# A helical minibinder for an archaeal nucleotidyltransferase

The starting design is a three-helix minibinder facing an acidic surface on a putative archaeal nucleotidyltransferase. Helix 1 lies across target loops and a strand, while helix 3 rests against a target helix.

Target sequence: MDRKAVLKLLEELKAEMKESLGDKLVGLLLFGSYSRGDYSASSDVDLVILAEGVLSRAERDLIDDLIAERSLRHDVVISAIVYPSKTFQEYSTPFLLSVKEDGIAI

Starting binder: SSAFQALVRKAMRKIIQAVRQGLSREELADAIKDDLEALEELAGEDPERSAQLQQVMRLYRRAAKRAQ

Binder Arg9, Arg13 and Arg20 form salt bridges with target Asp44, Asp46 and Asp75, while binder Met12, Ile16, Val19 and Leu59 cover a patch around target Leu72 and Val77. All structures and binding outcomes here are computed, and none is measured. Replacements are always in the binder, and the baseline is the best design so far.

## The two contact helices

Imagine the starting binder with I16V and Q55F. How does its affinity compare?

Prediction: Higher. Val16 keeps target Asp75 and Val76 but releases Ser71 and Val77. Position 55 trades a hydrogen bond to the target backbone for packing against target Asp64, Ile67 and Ala68, plausibly burying more nonpolar surface. Both replacements enter the baseline.

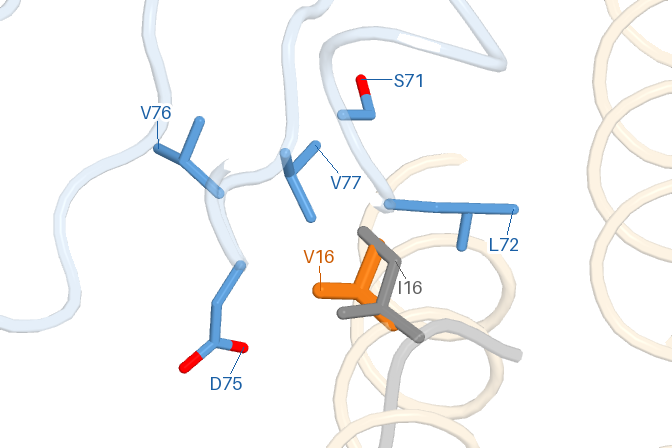
I16V near target Asp75, Val76 and Val77, with the old side chain gray, the new one orange and target residues blue. Dashes in these pictures mark polar contacts in a single prediction; the description keeps to bonds found in a majority of the models.

Do R13F, F55D and A63M give the target a stronger partner?

Prediction: No, a far weaker one, with no reliable pose. Phenylalanine cannot reproduce Arg13's salt bridge to target Asp44, and Asp55 would put negative charge beside target Asp64.

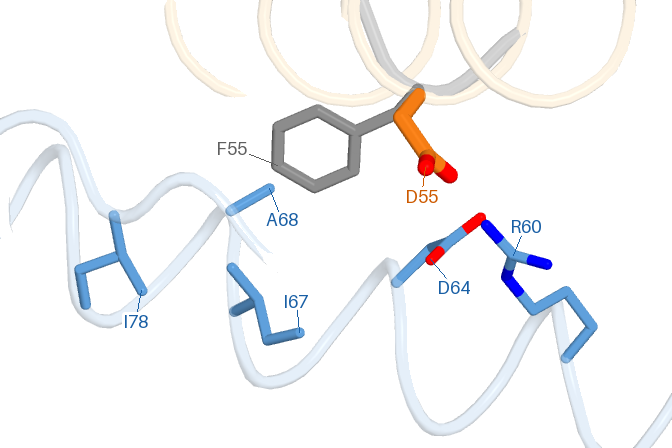
F55D overlaid on the earlier pose, near target Asp64, Ile67 and Ala68.

Would a design with V16P and F55Y beat the baseline?

Prediction: It would fall far short. The pose shifts, breaking binder Arg9's bridge to target Asp46 and Arg13's to target Asp44. Proline may distort helix 1, though Tyr55 also finds different partners.

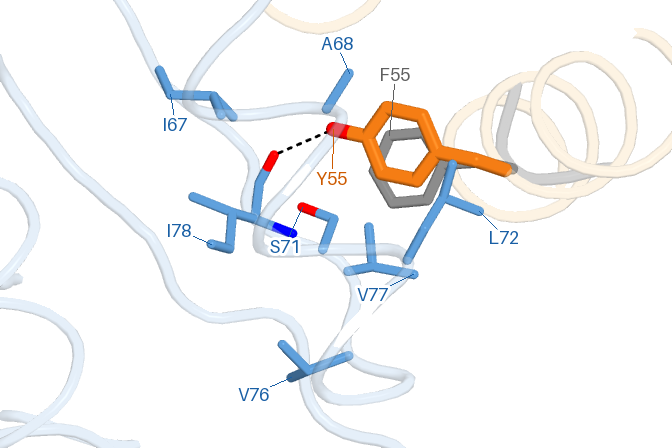
F55Y near target Ala68, Ser71 and Ile78, with the old binder overlaid on the new pose.

## Arginines and the acidic surface

Is binding better after R9Q, M12V, R62M and R66K?

Prediction: It is much worse. Val12 and Met62 still pack against the target, but salt bridges to target Asp44, Asp46, Asp65 and Glu69 disappear from the replaced positions. Some of those losses probably matter.

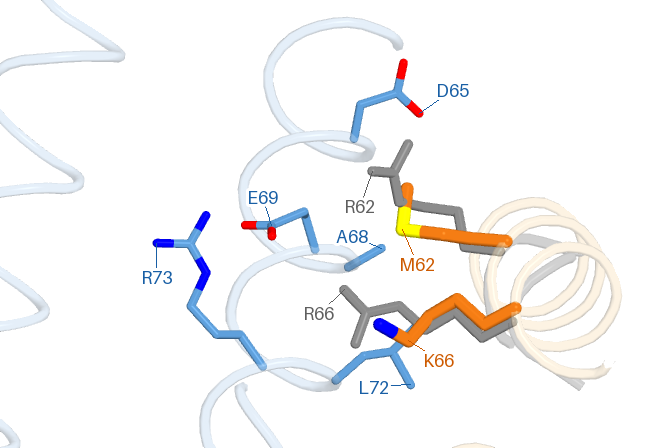
R62M and R66K near target Asp65, Glu69 and Leu72.

How does affinity compare with F4Y, Q5D and R62A?

Prediction: It is higher. Tyr4 and Asp5 make no lasting target contact, and Ala62 gives up a bridge to target Asp65, only grazing target Leu72. The contacts do not explain the gain, but Arg62 appears dispensable. All three are carried forward.

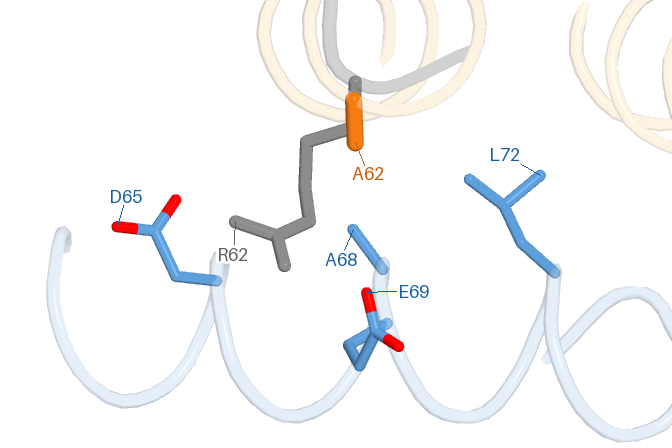
R62A near target Asp65, Ala68 and Glu69.

Do R9L and R13Q make a stronger partner?

Prediction: No, a much weaker one. Both new side chains touch target Val77, but neither can pair charges with target Asp44 or Asp46. Neutral contact seems a poor substitute here.

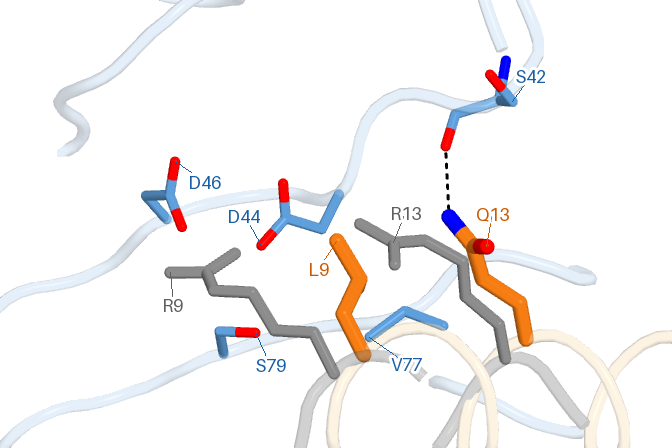
R9L and R13Q near target Asp44, Asp46 and Val77.

If built, would a design with R13Q, R20H, F55Y and A63E outperform the baseline?

Prediction: It would trail far behind. Positions 13 and 20 lose their bridges to target Asp44 and Asp75. The binder adopts a different pose, reaching target Tyr91 and Phe95, which suggests that the original site no longer holds it well.

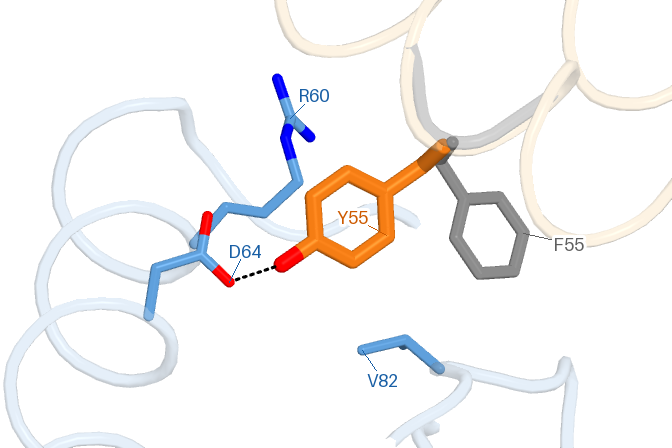
F55Y near target Arg60, Asp64 and Val82, with the old binder overlaid on the new pose.

Does binding improve with R13M and A63D?

Prediction: It worsens greatly, and no dependable pose emerges. Methionine lacks Arg13's charge for target Asp44, while aspartate puts a charge where Ala63 meets the nonpolar target Leu72. Either could be responsible.

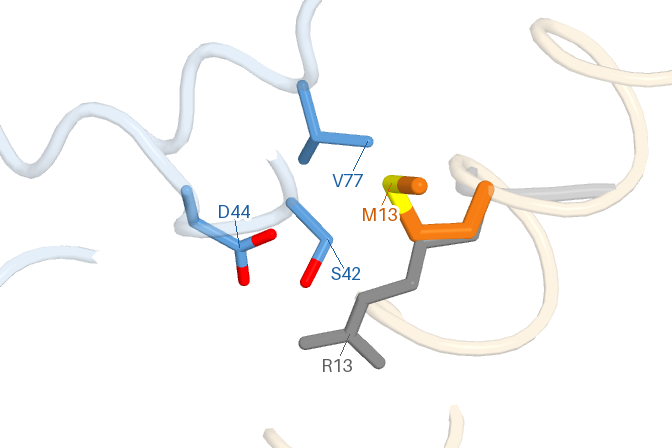
R13M overlaid on the earlier pose, near target Asp44 and Val77.

Picture the baseline with R20Q, F55I, R58K and L59I. What happens to affinity?

Prediction: It drops sharply. Lys58 and Ile59 preserve their positions' contacts, so suspicion falls on Gln20, which loses the bridge to target Asp75, and Ile55, which only skims the target. Both isoleucines also favor a helix less than leucine does.

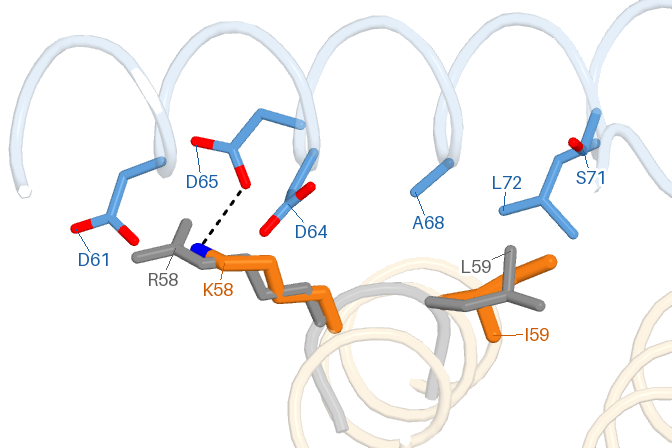
R58K and L59I near target Asp61, Asp65, Ala68 and Leu72.

Does the target gain a stronger partner from R13S, Q54M and R66K?

Prediction: No, a far weaker one. Ser13 loses the bridge to target Asp44, and Met54 makes no steady contact. Lys66 still meets target Leu72 but no longer pairs with Glu69, so keeping the charge does not guarantee keeping the bridge.

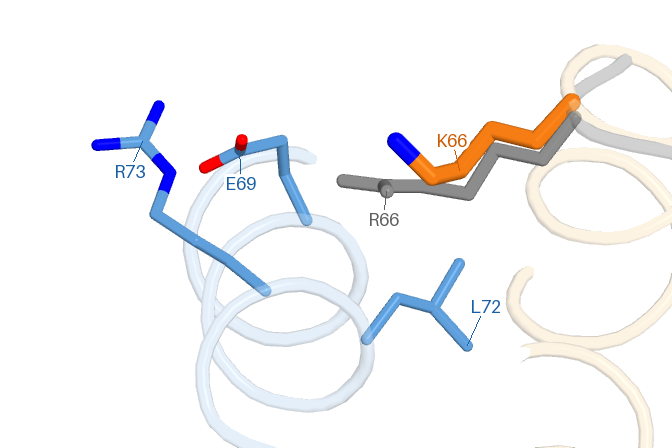
R66K near target Glu69, Leu72 and Arg73.

## Helix 3 along the target helix

Would V16A, F55L, R58V and R66A together beat the baseline?

Prediction: They would fall well short, leaving no trustworthy pose. All four side chains shrink, which may thin the packing on both helices, and positions 58 and 66 lose their charge. No single cause can be picked out.

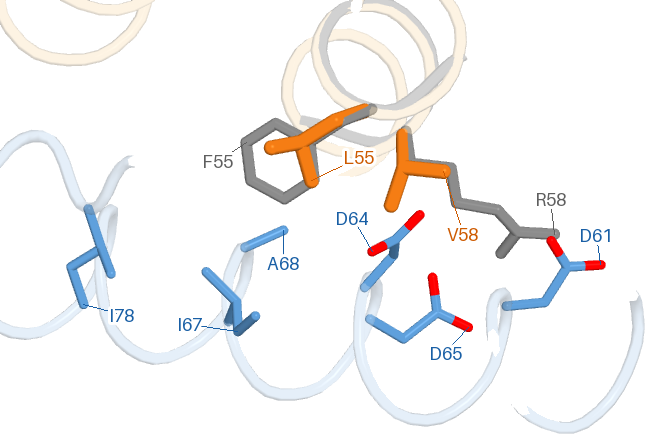
F55L and R58V overlaid on the earlier pose, near target Asp61, Asp64 and Ile67.

Is binding better with Q54N, R58K and R66D?

Prediction: It is far worse. Lys58 keeps the bridges to target Asp61 and Asp65, and position 54 has little contact to lose. The likeliest cause is Asp66, which abandons target Leu72 and may repel target Glu69.

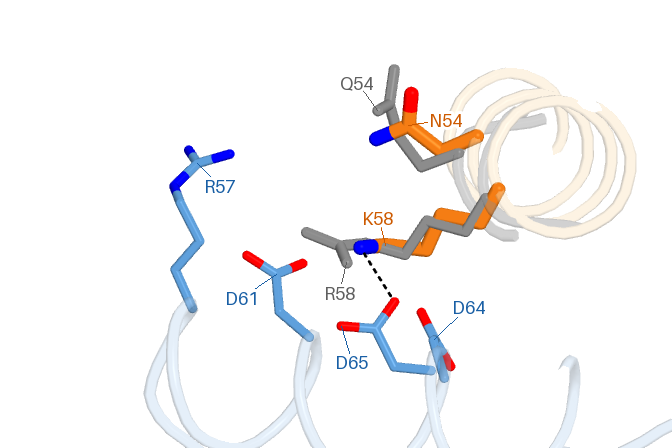
R58K and Q54N near target Arg57, Asp61 and Asp65.

Imagine a design differing only by R49M, R58A and A64L. How does its affinity compare?

Prediction: Roughly unchanged, so the baseline stays. Binder positions 49 and 64 remain outside the interface. Ala58 touches target Asp64 but gives up the bridges to target Asp61 and Asp65, suggesting that these add little overall.

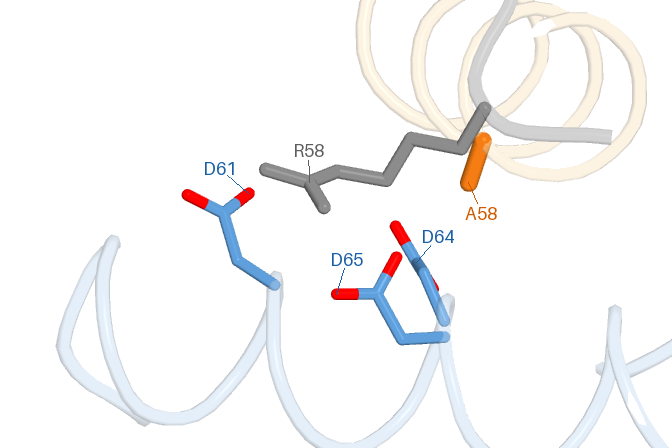
R58A near target Asp61, Asp64 and Asp65.

Do F55Y, L59F, A62T and A63L yield a stronger partner?

Prediction: No, a weaker one. The pose shifts: Tyr55 moves to target Ser79 and Ala80, and Phe59 loses leucine's packing on target Ala68 and Leu72. Thr62 and Leu63 reach Ala68 instead, but the added bulk may keep helix 3 from seating as before.

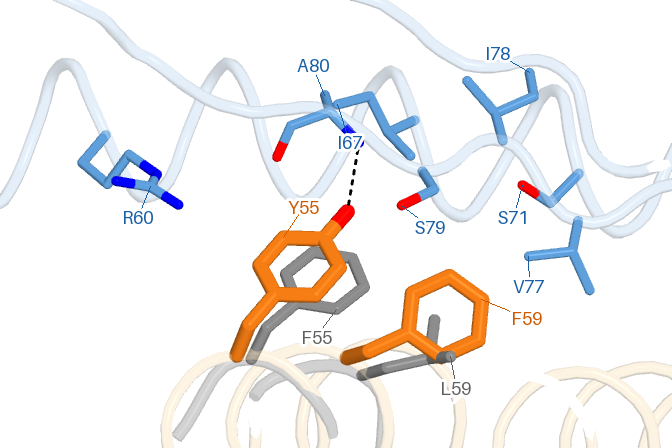
F55Y and L59F near target Val77, Ser79 and Ala80, with the old binder overlaid on the new pose.

Would a design carrying A38Q, F55L, R58A and K65R beat the baseline?

Prediction: Most likely, yes. Leu55 keeps target Asp64 and Ile67, Ala58 touches Asp64, and Gln38 stays off the interface. Binder Arg65 now pairs with target Glu69, and binder Arg61 with target Asp65. These new bridges may contribute, though no replacement is tested alone. All four join the baseline.

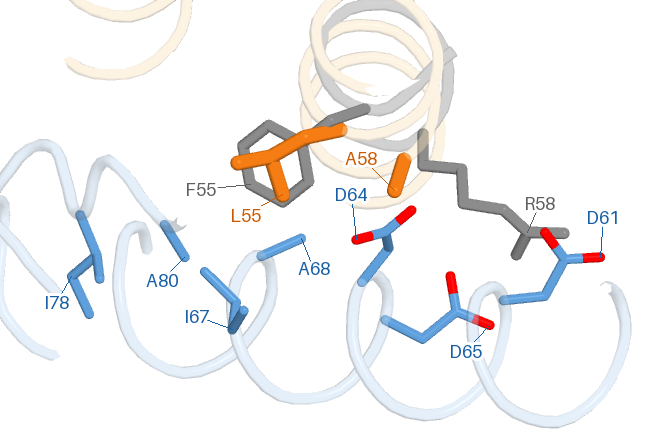
F55L and R58A near target Asp61, Asp64 and Ile67.

## The strand, the loops and Glu69 of the target

Is binding improved by M12R and R66H?

Prediction: It is much worse. Arg12 keeps target Val77 but loses Ser79, placing a charge where methionine offers nonpolar packing. His66 hydrogen-bonds to target Glu69, without arginine's salt bridge or its contact with target Leu72.

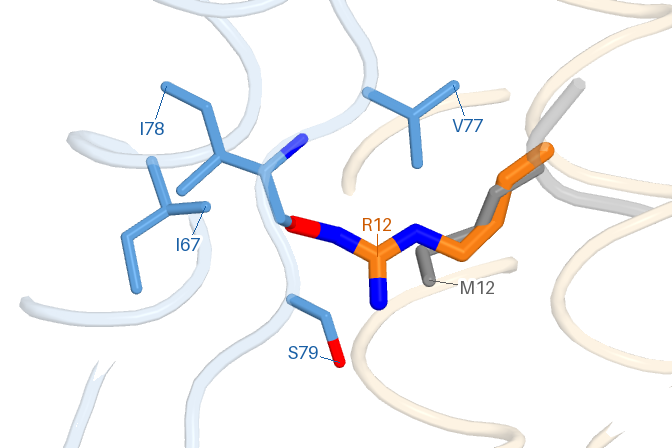
M12R near target Val77, Ile78 and Ser79.

How does affinity respond to V16F and R65K?

Prediction: It falls steeply. Phe16 spreads onto target Ser71, Leu72 and Val76, yet binder Met12 loses target Ser79, possibly through crowding. Lys65 also drops the bridge to target Glu69. Broader contact at one position need not help the whole design.

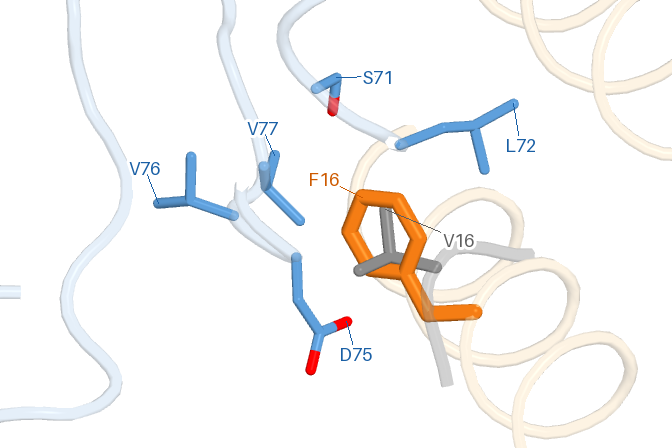
V16F near target Leu72, Asp75 and Val77.

Do R9H, A58K and R65H give the target a stronger partner?

Prediction: No, a weaker one. His9 hydrogen-bonds to target Asp46 and Ser79 but forms no salt bridges, and His65 loses target Glu69. Lys58 bridges target Asp61 and Asp65 while binder Arg61 releases Asp65, an exchange that apparently does not make up the loss.

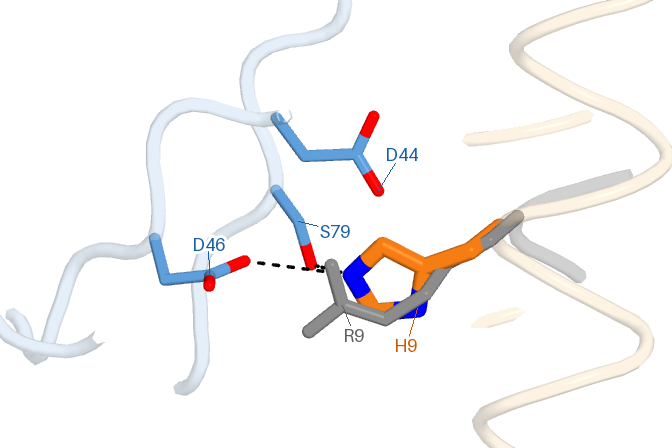
R9H near target Asp44, Asp46 and Ser79.

## What the target wants

The best design carries F4Y, Q5D, I16V, A38Q, Q55L, R58A, R62A and K65R. It is predicted to bind far better than the start, with a confidently modelled interface.

Final binder: SSAYDALVRKAMRKIVQAVRQGLSREELADAIKDDLEQLEELAGEDPERSAQLQLVMALYRAAARRAQ

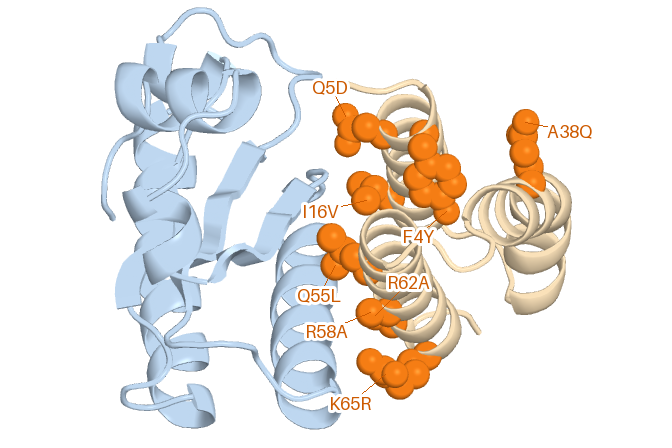
The final complex, with the target pale blue, the binder pale orange and side chains that differ from the start as orange spheres.

The predictions favor arginines at binder positions 9 and 13 for target Asp44 and Asp46, at 20 for target Asp75, and at 66 for target Glu69 and Leu72. Every design replacing one of these fares worse, although always with other replacements present. Binder Arg61 and Arg65 add bridges to target Asp65 and Glu69, whereas alanine serves at 58 and 62.

Between the charges, the predictions favor moderately sized nonpolar side chains: binder Met12 and Val16 over target Val77, Val19 and Leu59 against target Leu72, and leucine or phenylalanine at 55 beside target Ile67. They lean against acidic residues at binder positions 55, 63 and 66, tyrosine at 55, proline or phenylalanine at 16, and lysine as a stand-in for Arg66.